Designing a nanobody against dynein light chain

This site on dynein light chain posed a problem of mixed chemistry: hydrophobic side chains lay beside glutamates and exposed backbone. A binder covering such a surface has to displace water from the greasy parts without burying polar groups unpaired.

Target sequence: MSKHHEFNINADMTKEMQEEARNLVIQAFETESLENGVASFVKREFQKKYKGIWHCVVGKNFGSFVTHEMKGYIYMTWGPLSILLWKTVT

Starting nanobody (VHH): EVQLVESGGGVVQPGGSLRLSCAASGFTGRVLRSYWYRQAAGIERELIASISGSGKTAYVDSVKGRFTISRDNSENTMYLQMNSLRAEDTGLYYCAKLIVYFDDDGIPEPSTDYWGQGTLVTVSS

Computed backbone of the complex, before any changes:
Amino acid sequence: MSKHHEFNINADMTKEMQEEARNLVIQAFETESLENGVASFVKREFQKKYKGIWHCVVGKNFGSFVTHEMKGYIYMTWGPLSILLWKTVT
Amino acid sequence: EVQLVESGGGVVQPGGSLRLSCAASGFTGRVLRSYWYRQAAGIERELIASISGSGKTAYVDSVKGRFTISRDNSENTMYLQMNSLRAEDTGLYYCAKLIVYFDDDGIPEPSTDYWGQGTLVTVSS
């Protein structure tokens, strides 16, 4: 019941990619001091592992609406921060 | 059960110093980041300082140079050294931690933050 919270289902991304995104976010939070550092780390590492051009936004409270490639979108919350990661052609 | 207990608050005069402590217990996950927040009456909680797992720190401009966040990993305790206190620093100070748990297969579960009950700091002449 509670395991299907809307917080974690806002993704168009395979299960394996979601796990990798979470692992990269954990690494970023352990090593980066600033929100843009977290965003930069996640974007770069994800782009190394997967095809396409990826983008990442990290912040406390933001609205977003992006066009993304199929299997290339995830929105996550991590304590006080939200993380949006999405894929584009360019 | 995760418990965060703040201590070290009190009444001080402007220009004074206090050292807040946050003792954490009751968790088996990994602490990714730790935070200090403060809340003045009638205002939303404000993040004022953070420290990452690797020890990198960040501060809001209003406390930079006056407050120092640190931790003692051997005692699972975090600190906030507050110097040059001002009246606007009056408020309830909370520690918070971002903790991640891993399942039996090593897959990280969704994380959440945990909060203490707060310790009161009053700066008045």

All structures and effects on binding described here were computed, and none was measured. Residues are numbered sequentially along each chain, not by an antibody scheme, and all mutations were in the binder.

The starting design used all three binding loops. In CDR1, R30 formed a salt bridge with target E30, L32 lay against target I26, F29, E30 and W78, and R33 hydrogen-bonded to the target backbone. CDR2 bonded to the backbone of target E30 and T31, while CDR3 rested on target I26, F29, W78 and G79.

1. Carrying K56S and P110A, the nanobody probably bound no differently from the starting design. In CDR2, serine gave up the lysine's hydrogen bond to the backbone of target T31. In CDR3, alanine settled against target H5, whereas proline had only grazed target N8 and R22. Loss and gain may have cancelled, and neither mutation was kept.

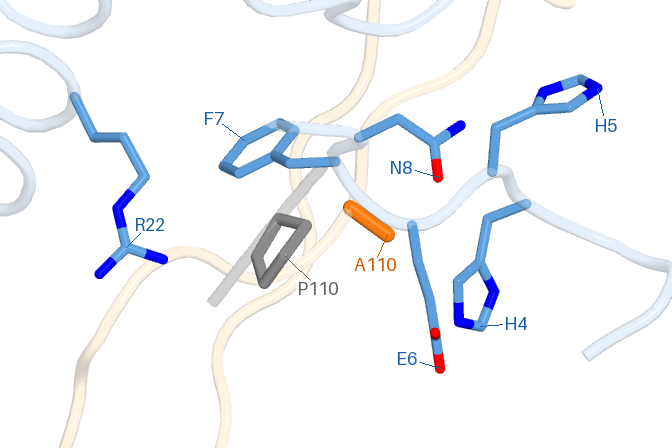
P110A near target H5, N8 and R22, with the old side chain gray, the new one orange and target residues blue. Only one of the repeated predictions is pictured each time, with dashes for its possible hydrogen bonds; a bond that most other predictions lack is treated as absent in the text.

2. G53R in CDR2 was expected to leave affinity intact. Glycine had scarcely reached target F29 and E30, and arginine lay against E30 without forming a salt bridge. Opposite charge alone apparently added little, so glycine stayed.

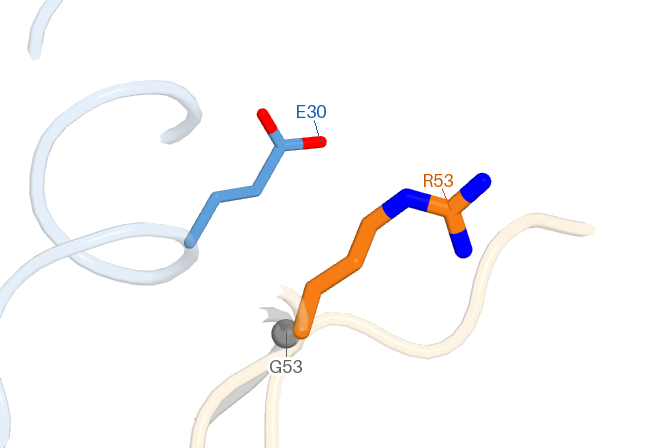
G53R beside target E30.

3. Predicted binding after P108T was worse than that of the starting design. The CDR3 proline had rested on target I26, and threonine could not be placed reliably. A rigid, nonpolar ring may suit that hydrophobic spot on the helix better, and proline was retained.

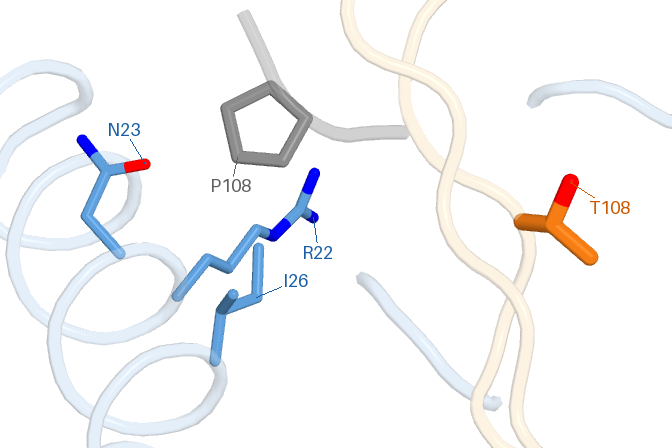
P108T, laid onto the earlier pose, with target R22, N23 and I26.

4. With S52K in CDR2, modelled affinity fell. The small serine had hydrogen-bonded to the backbone of target E30. Lysine may have been too long for the space, though its position was uncertain, and it was dropped.

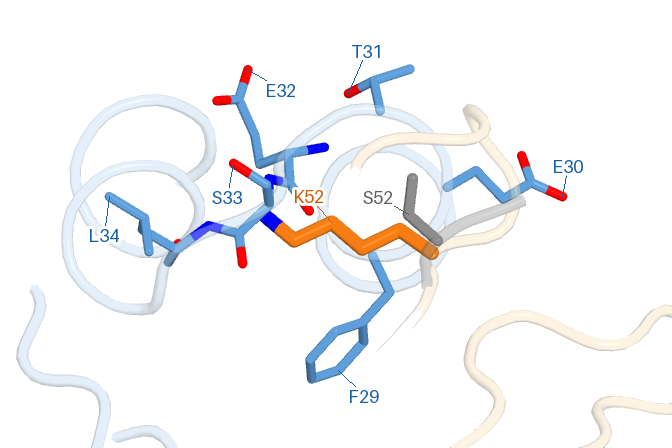
S52K, laid onto the earlier pose, with target F29 to L34.

5. Binding under S54R was predicted to be preserved. This CDR2 serine had bonded to the backbone of target E30, partly through its own backbone, which arginine could also offer. No dependable structure confirmed that explanation, and serine stayed.

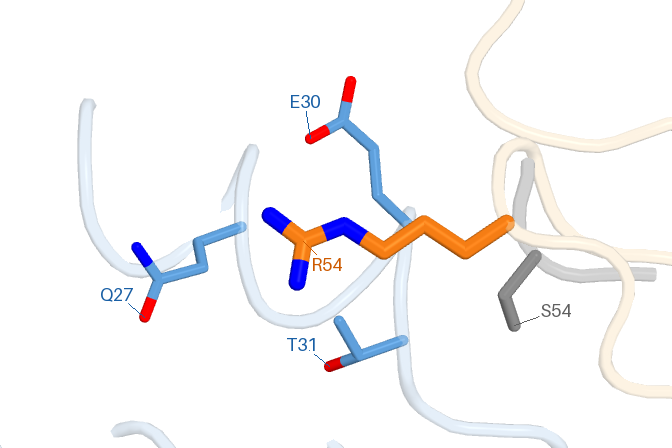
S54R with target Q27, E30 and T31.

6. The computed binding outlook for S52G was likely neutral. Glycine lacks the hydroxyl with which serine could bond to the backbone of target E30, so small size may have mattered more than that bond. The new geometry was unresolved, and the starting design remained the best design so far.

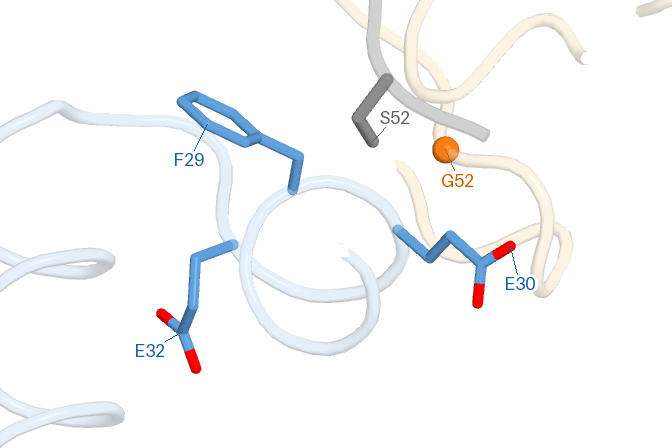
S52G with target F29, E30 and E32.

7. Carrying R33Q and P110L, the nanobody was predicted to be a far stronger binder than the starting design. Q33 kept the hydrogen bonds to the backbone of target F29 and E32, but lost arginine's bond to target S33 and its packing on F29. L110 paired backbone to backbone with target H5 and nestled against target W78 and L81, while binder V100 also reached W78. Unlike proline, leucine has a backbone NH for pairing with a strand, as well as a longer hydrophobic reach. That plausibly helped, but this design did not separate the mutations. Both were carried forward.

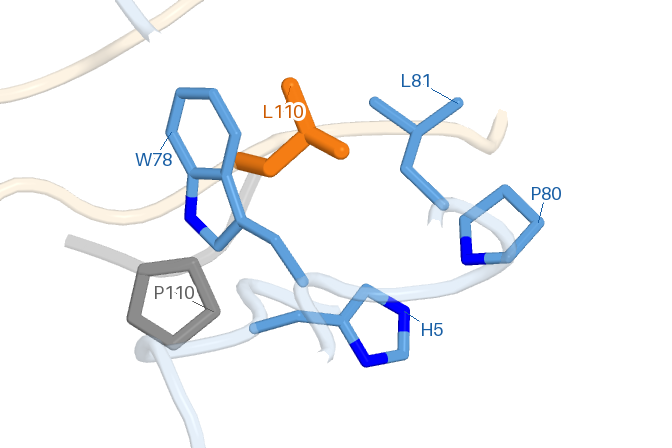
P110L, with the old binder laid onto the new pose, among target H5, W78, P80 and L81.

8. E109V in CDR3 was expected to raise affinity. Glutamate had hydrogen-bonded to target H4 but sat close to the like charge of target E6. Valine kept contact with H4, binder Y101 gained a hydrogen bond to it, and binder T112 paired with the backbone of target K3. Relief of repulsion and better strand pairing probably contributed, and this became the best design so far.

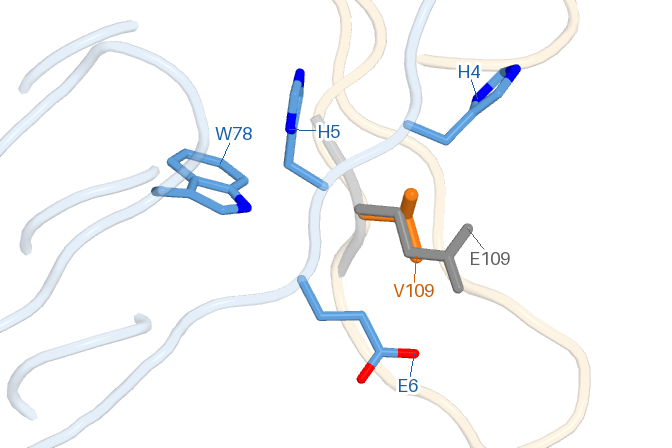
E109V with target H4, H5, E6 and W78.

9. Modelled binding after S111L and D113S in CDR3 was far worse than that of the best design so far. S111 had only skimmed target S2 to H4, whereas leucine lay against target W78 and L81. Binder L32 lost its contact with W78, and position 113 left target K3. The added hydrophobic contact may have come at the expense of the existing fit. Neither mutation was kept.

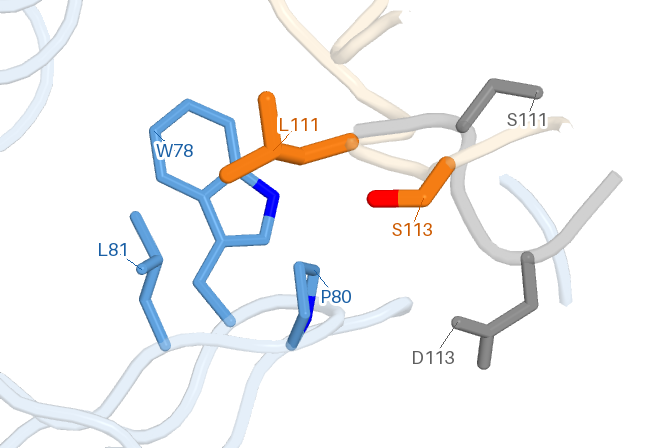
S111L and D113S, with the old binder laid onto the new pose, near target W78, P80 and L81.

10. With T112W, predicted affinity fell sharply. Tryptophan retained the backbone pairing with target K3, hydrogen-bonded to target H5 and pressed against target W78 and P80. However, binder L32 again lost W78, and binder I107 lost target E6. The large ring may have crowded out better contacts, and threonine stayed.

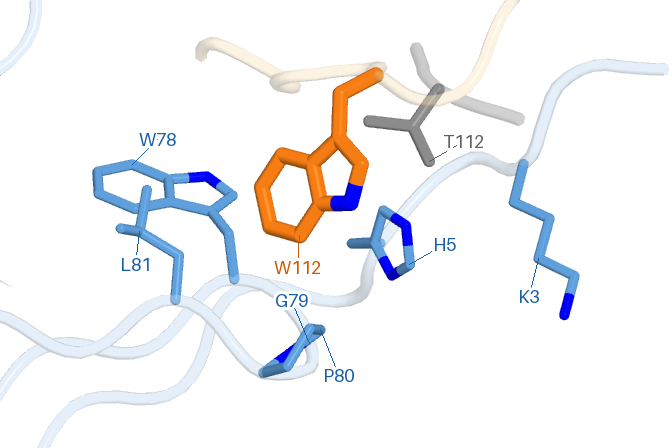
T112W with target K3, H5, W78 and P80.

11. Binding under Q33R and S52F was computed to be severely impaired. The restored arginine regained its packing on target F29. Phenylalanine replaced serine's bond to the backbone of target T31 with packing on target E30, T31 and S33, and binder G53 lost its backbone bond to E30. Bulk at 52 was a plausible cause, though it was not isolated here. Both mutations were discarded.

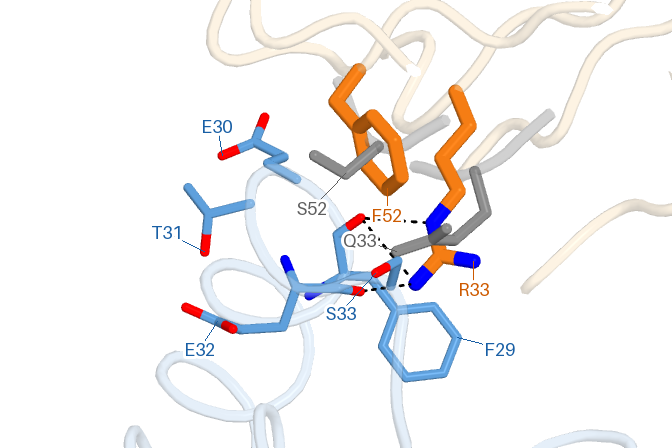
S52F and Q33R with target F29 to S33.

12. The predicted binding outlook for L110A was strongly negative. Alanine still touched target H5 but lost the backbone bond to it and the contact with target W78, and the binder shifted. Since alanine also has a backbone NH, leucine's side chain probably held the loop where pairing could occur. Leucine was retained.

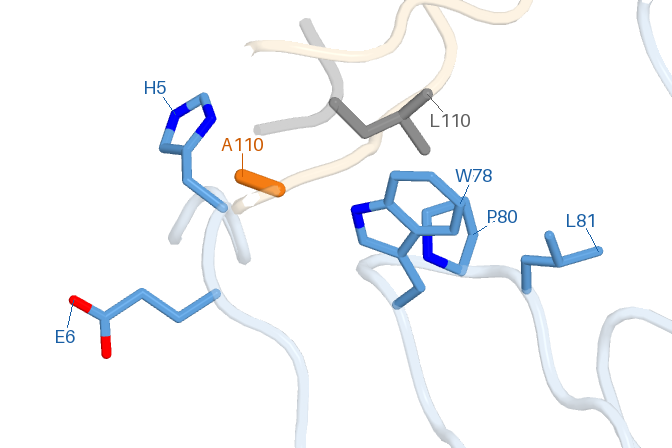
L110A with target H5, E6, W78 and L81.

13. Carrying S111R and D113S, the nanobody was predicted to bind more weakly than the best design so far. Arginine leaned on target H4, which serine had only brushed, and binder Y114 paired with the backbone of target M1. Position 113 again lost target K3. The contacts did not reveal which mutation was responsible, and neither was kept.

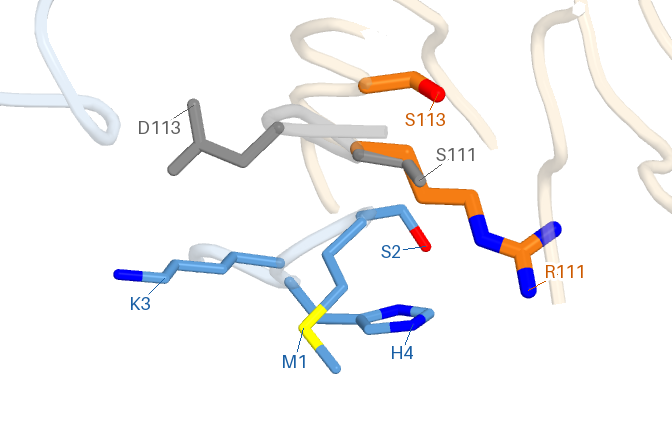
S111R and D113S with target M1 to H4.

14. V109T was expected to lower affinity. Threonine lay against target H5 and E6 instead of H4, and binder Y101 lost its hydrogen bond to H4. Because threonine is close to valine in shape, the result suggested a preference for a nonpolar side chain, and valine stayed.

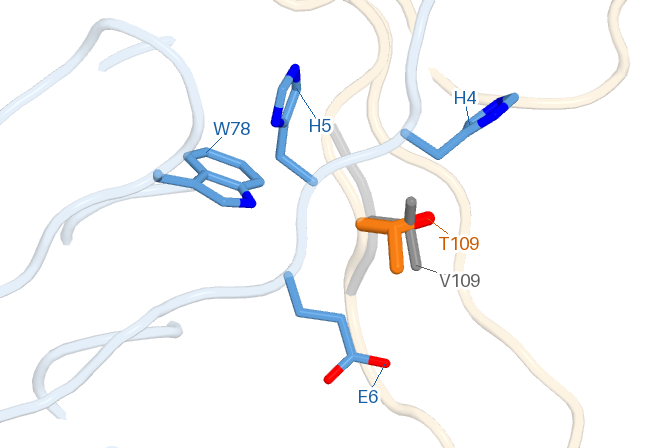
V109T with target H4, H5, E6 and W78.

15. Computed binding after Y101W and D113S was on par with that of the best design so far. Tryptophan lost tyrosine's hydrogen bond and most of its contact with target H4, and position 113 let go of target K3. New contacts, including binder L98 with target L81, may have compensated. The result hinted that position 111 accounted for the losses in designs 9 and 13. Neither mutation was adopted.

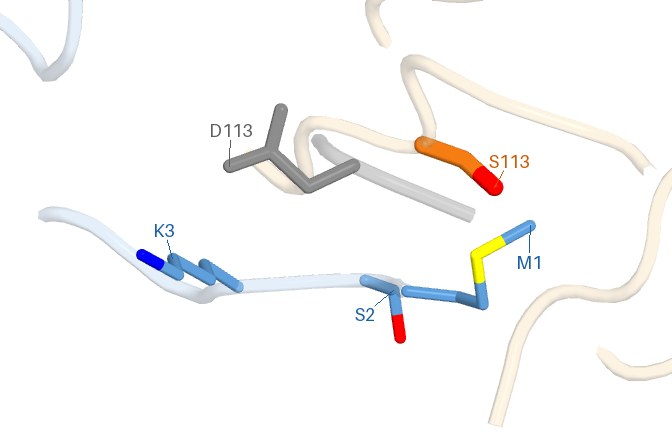
D113S with target M1, S2 and K3.

16. With S52H, modelled affinity dropped steeply. Histidine exchanged serine's bond to target T31 for hydrogen bonds to target E32 and S33 and packing along that stretch. Yet binder G53 and S54 lost their bonds to the backbone of target E30 and T31, respectively, as they had in design 11. The ring probably pushed CDR2 out of its close fit, and serine stayed.

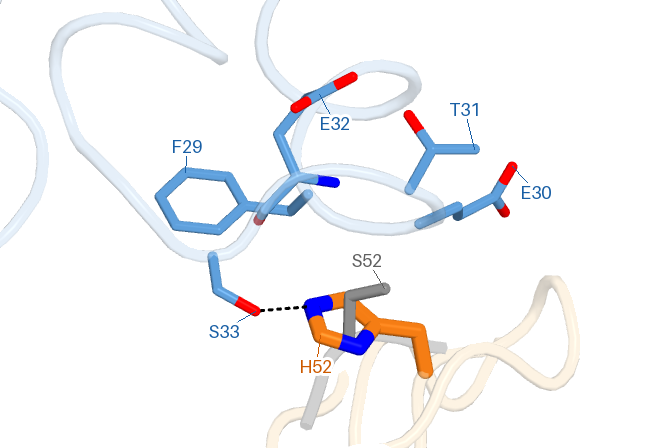
S52H with target F29 to S33.

The best design overall was design 8, which carried R33Q, E109V and P110L. It was predicted to bind far better than the starting design, and its interface was modelled with confidence.

Final sequence: EVQLVESGGGVVQPGGSLRLSCAASGFTGRVLQSYWYRQAAGIERELIASISGSGKTAYVDSVKGRFTISRDNSENTMYLQMNSLRAEDTGLYYCAKLIVYFDDDGIPVLSTDYWGQGTLVTVSS

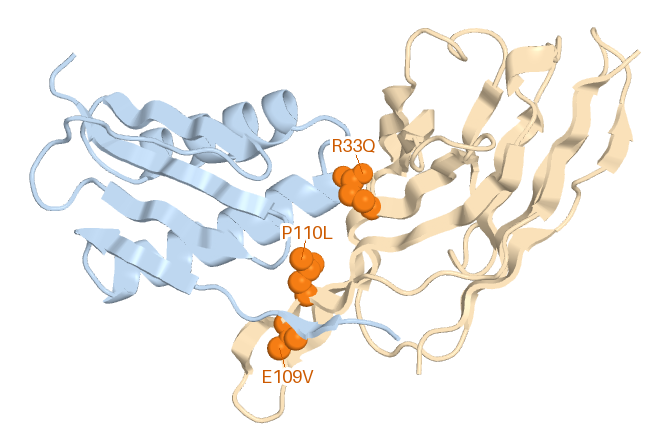
The final complex, with the target pale blue, the binder pale orange and the side chains changed by R33Q, E109V and P110L as orange spheres.

The predictions favored a binder whose CDR3 paired with the target's N-terminal strand, through the backbones of L110 and T112 against target H5 and K3. Supporting this were a hydrophobic side chain at 110 long enough to reach target W78, a nonpolar valine at 109 beside target H4, and proline at 108 on target I26. Around the end of the target helix, they favored hydrogen bonds to the backbone from binder Q33 and positions 52 to 54, with a small residue at 52. Glutamine's own benefit at 33 was never isolated.

The predictions disfavored bulk at binder position 52, tryptophan at 112, probably large residues at 111, acidic or polar replacements for valine at 109, and shortening leucine at 110. Larger side chains often gained contacts while predicted binding fell, so the favored designs preserved both the backbone hydrogen bonds and the packing of binder L32 against target W78.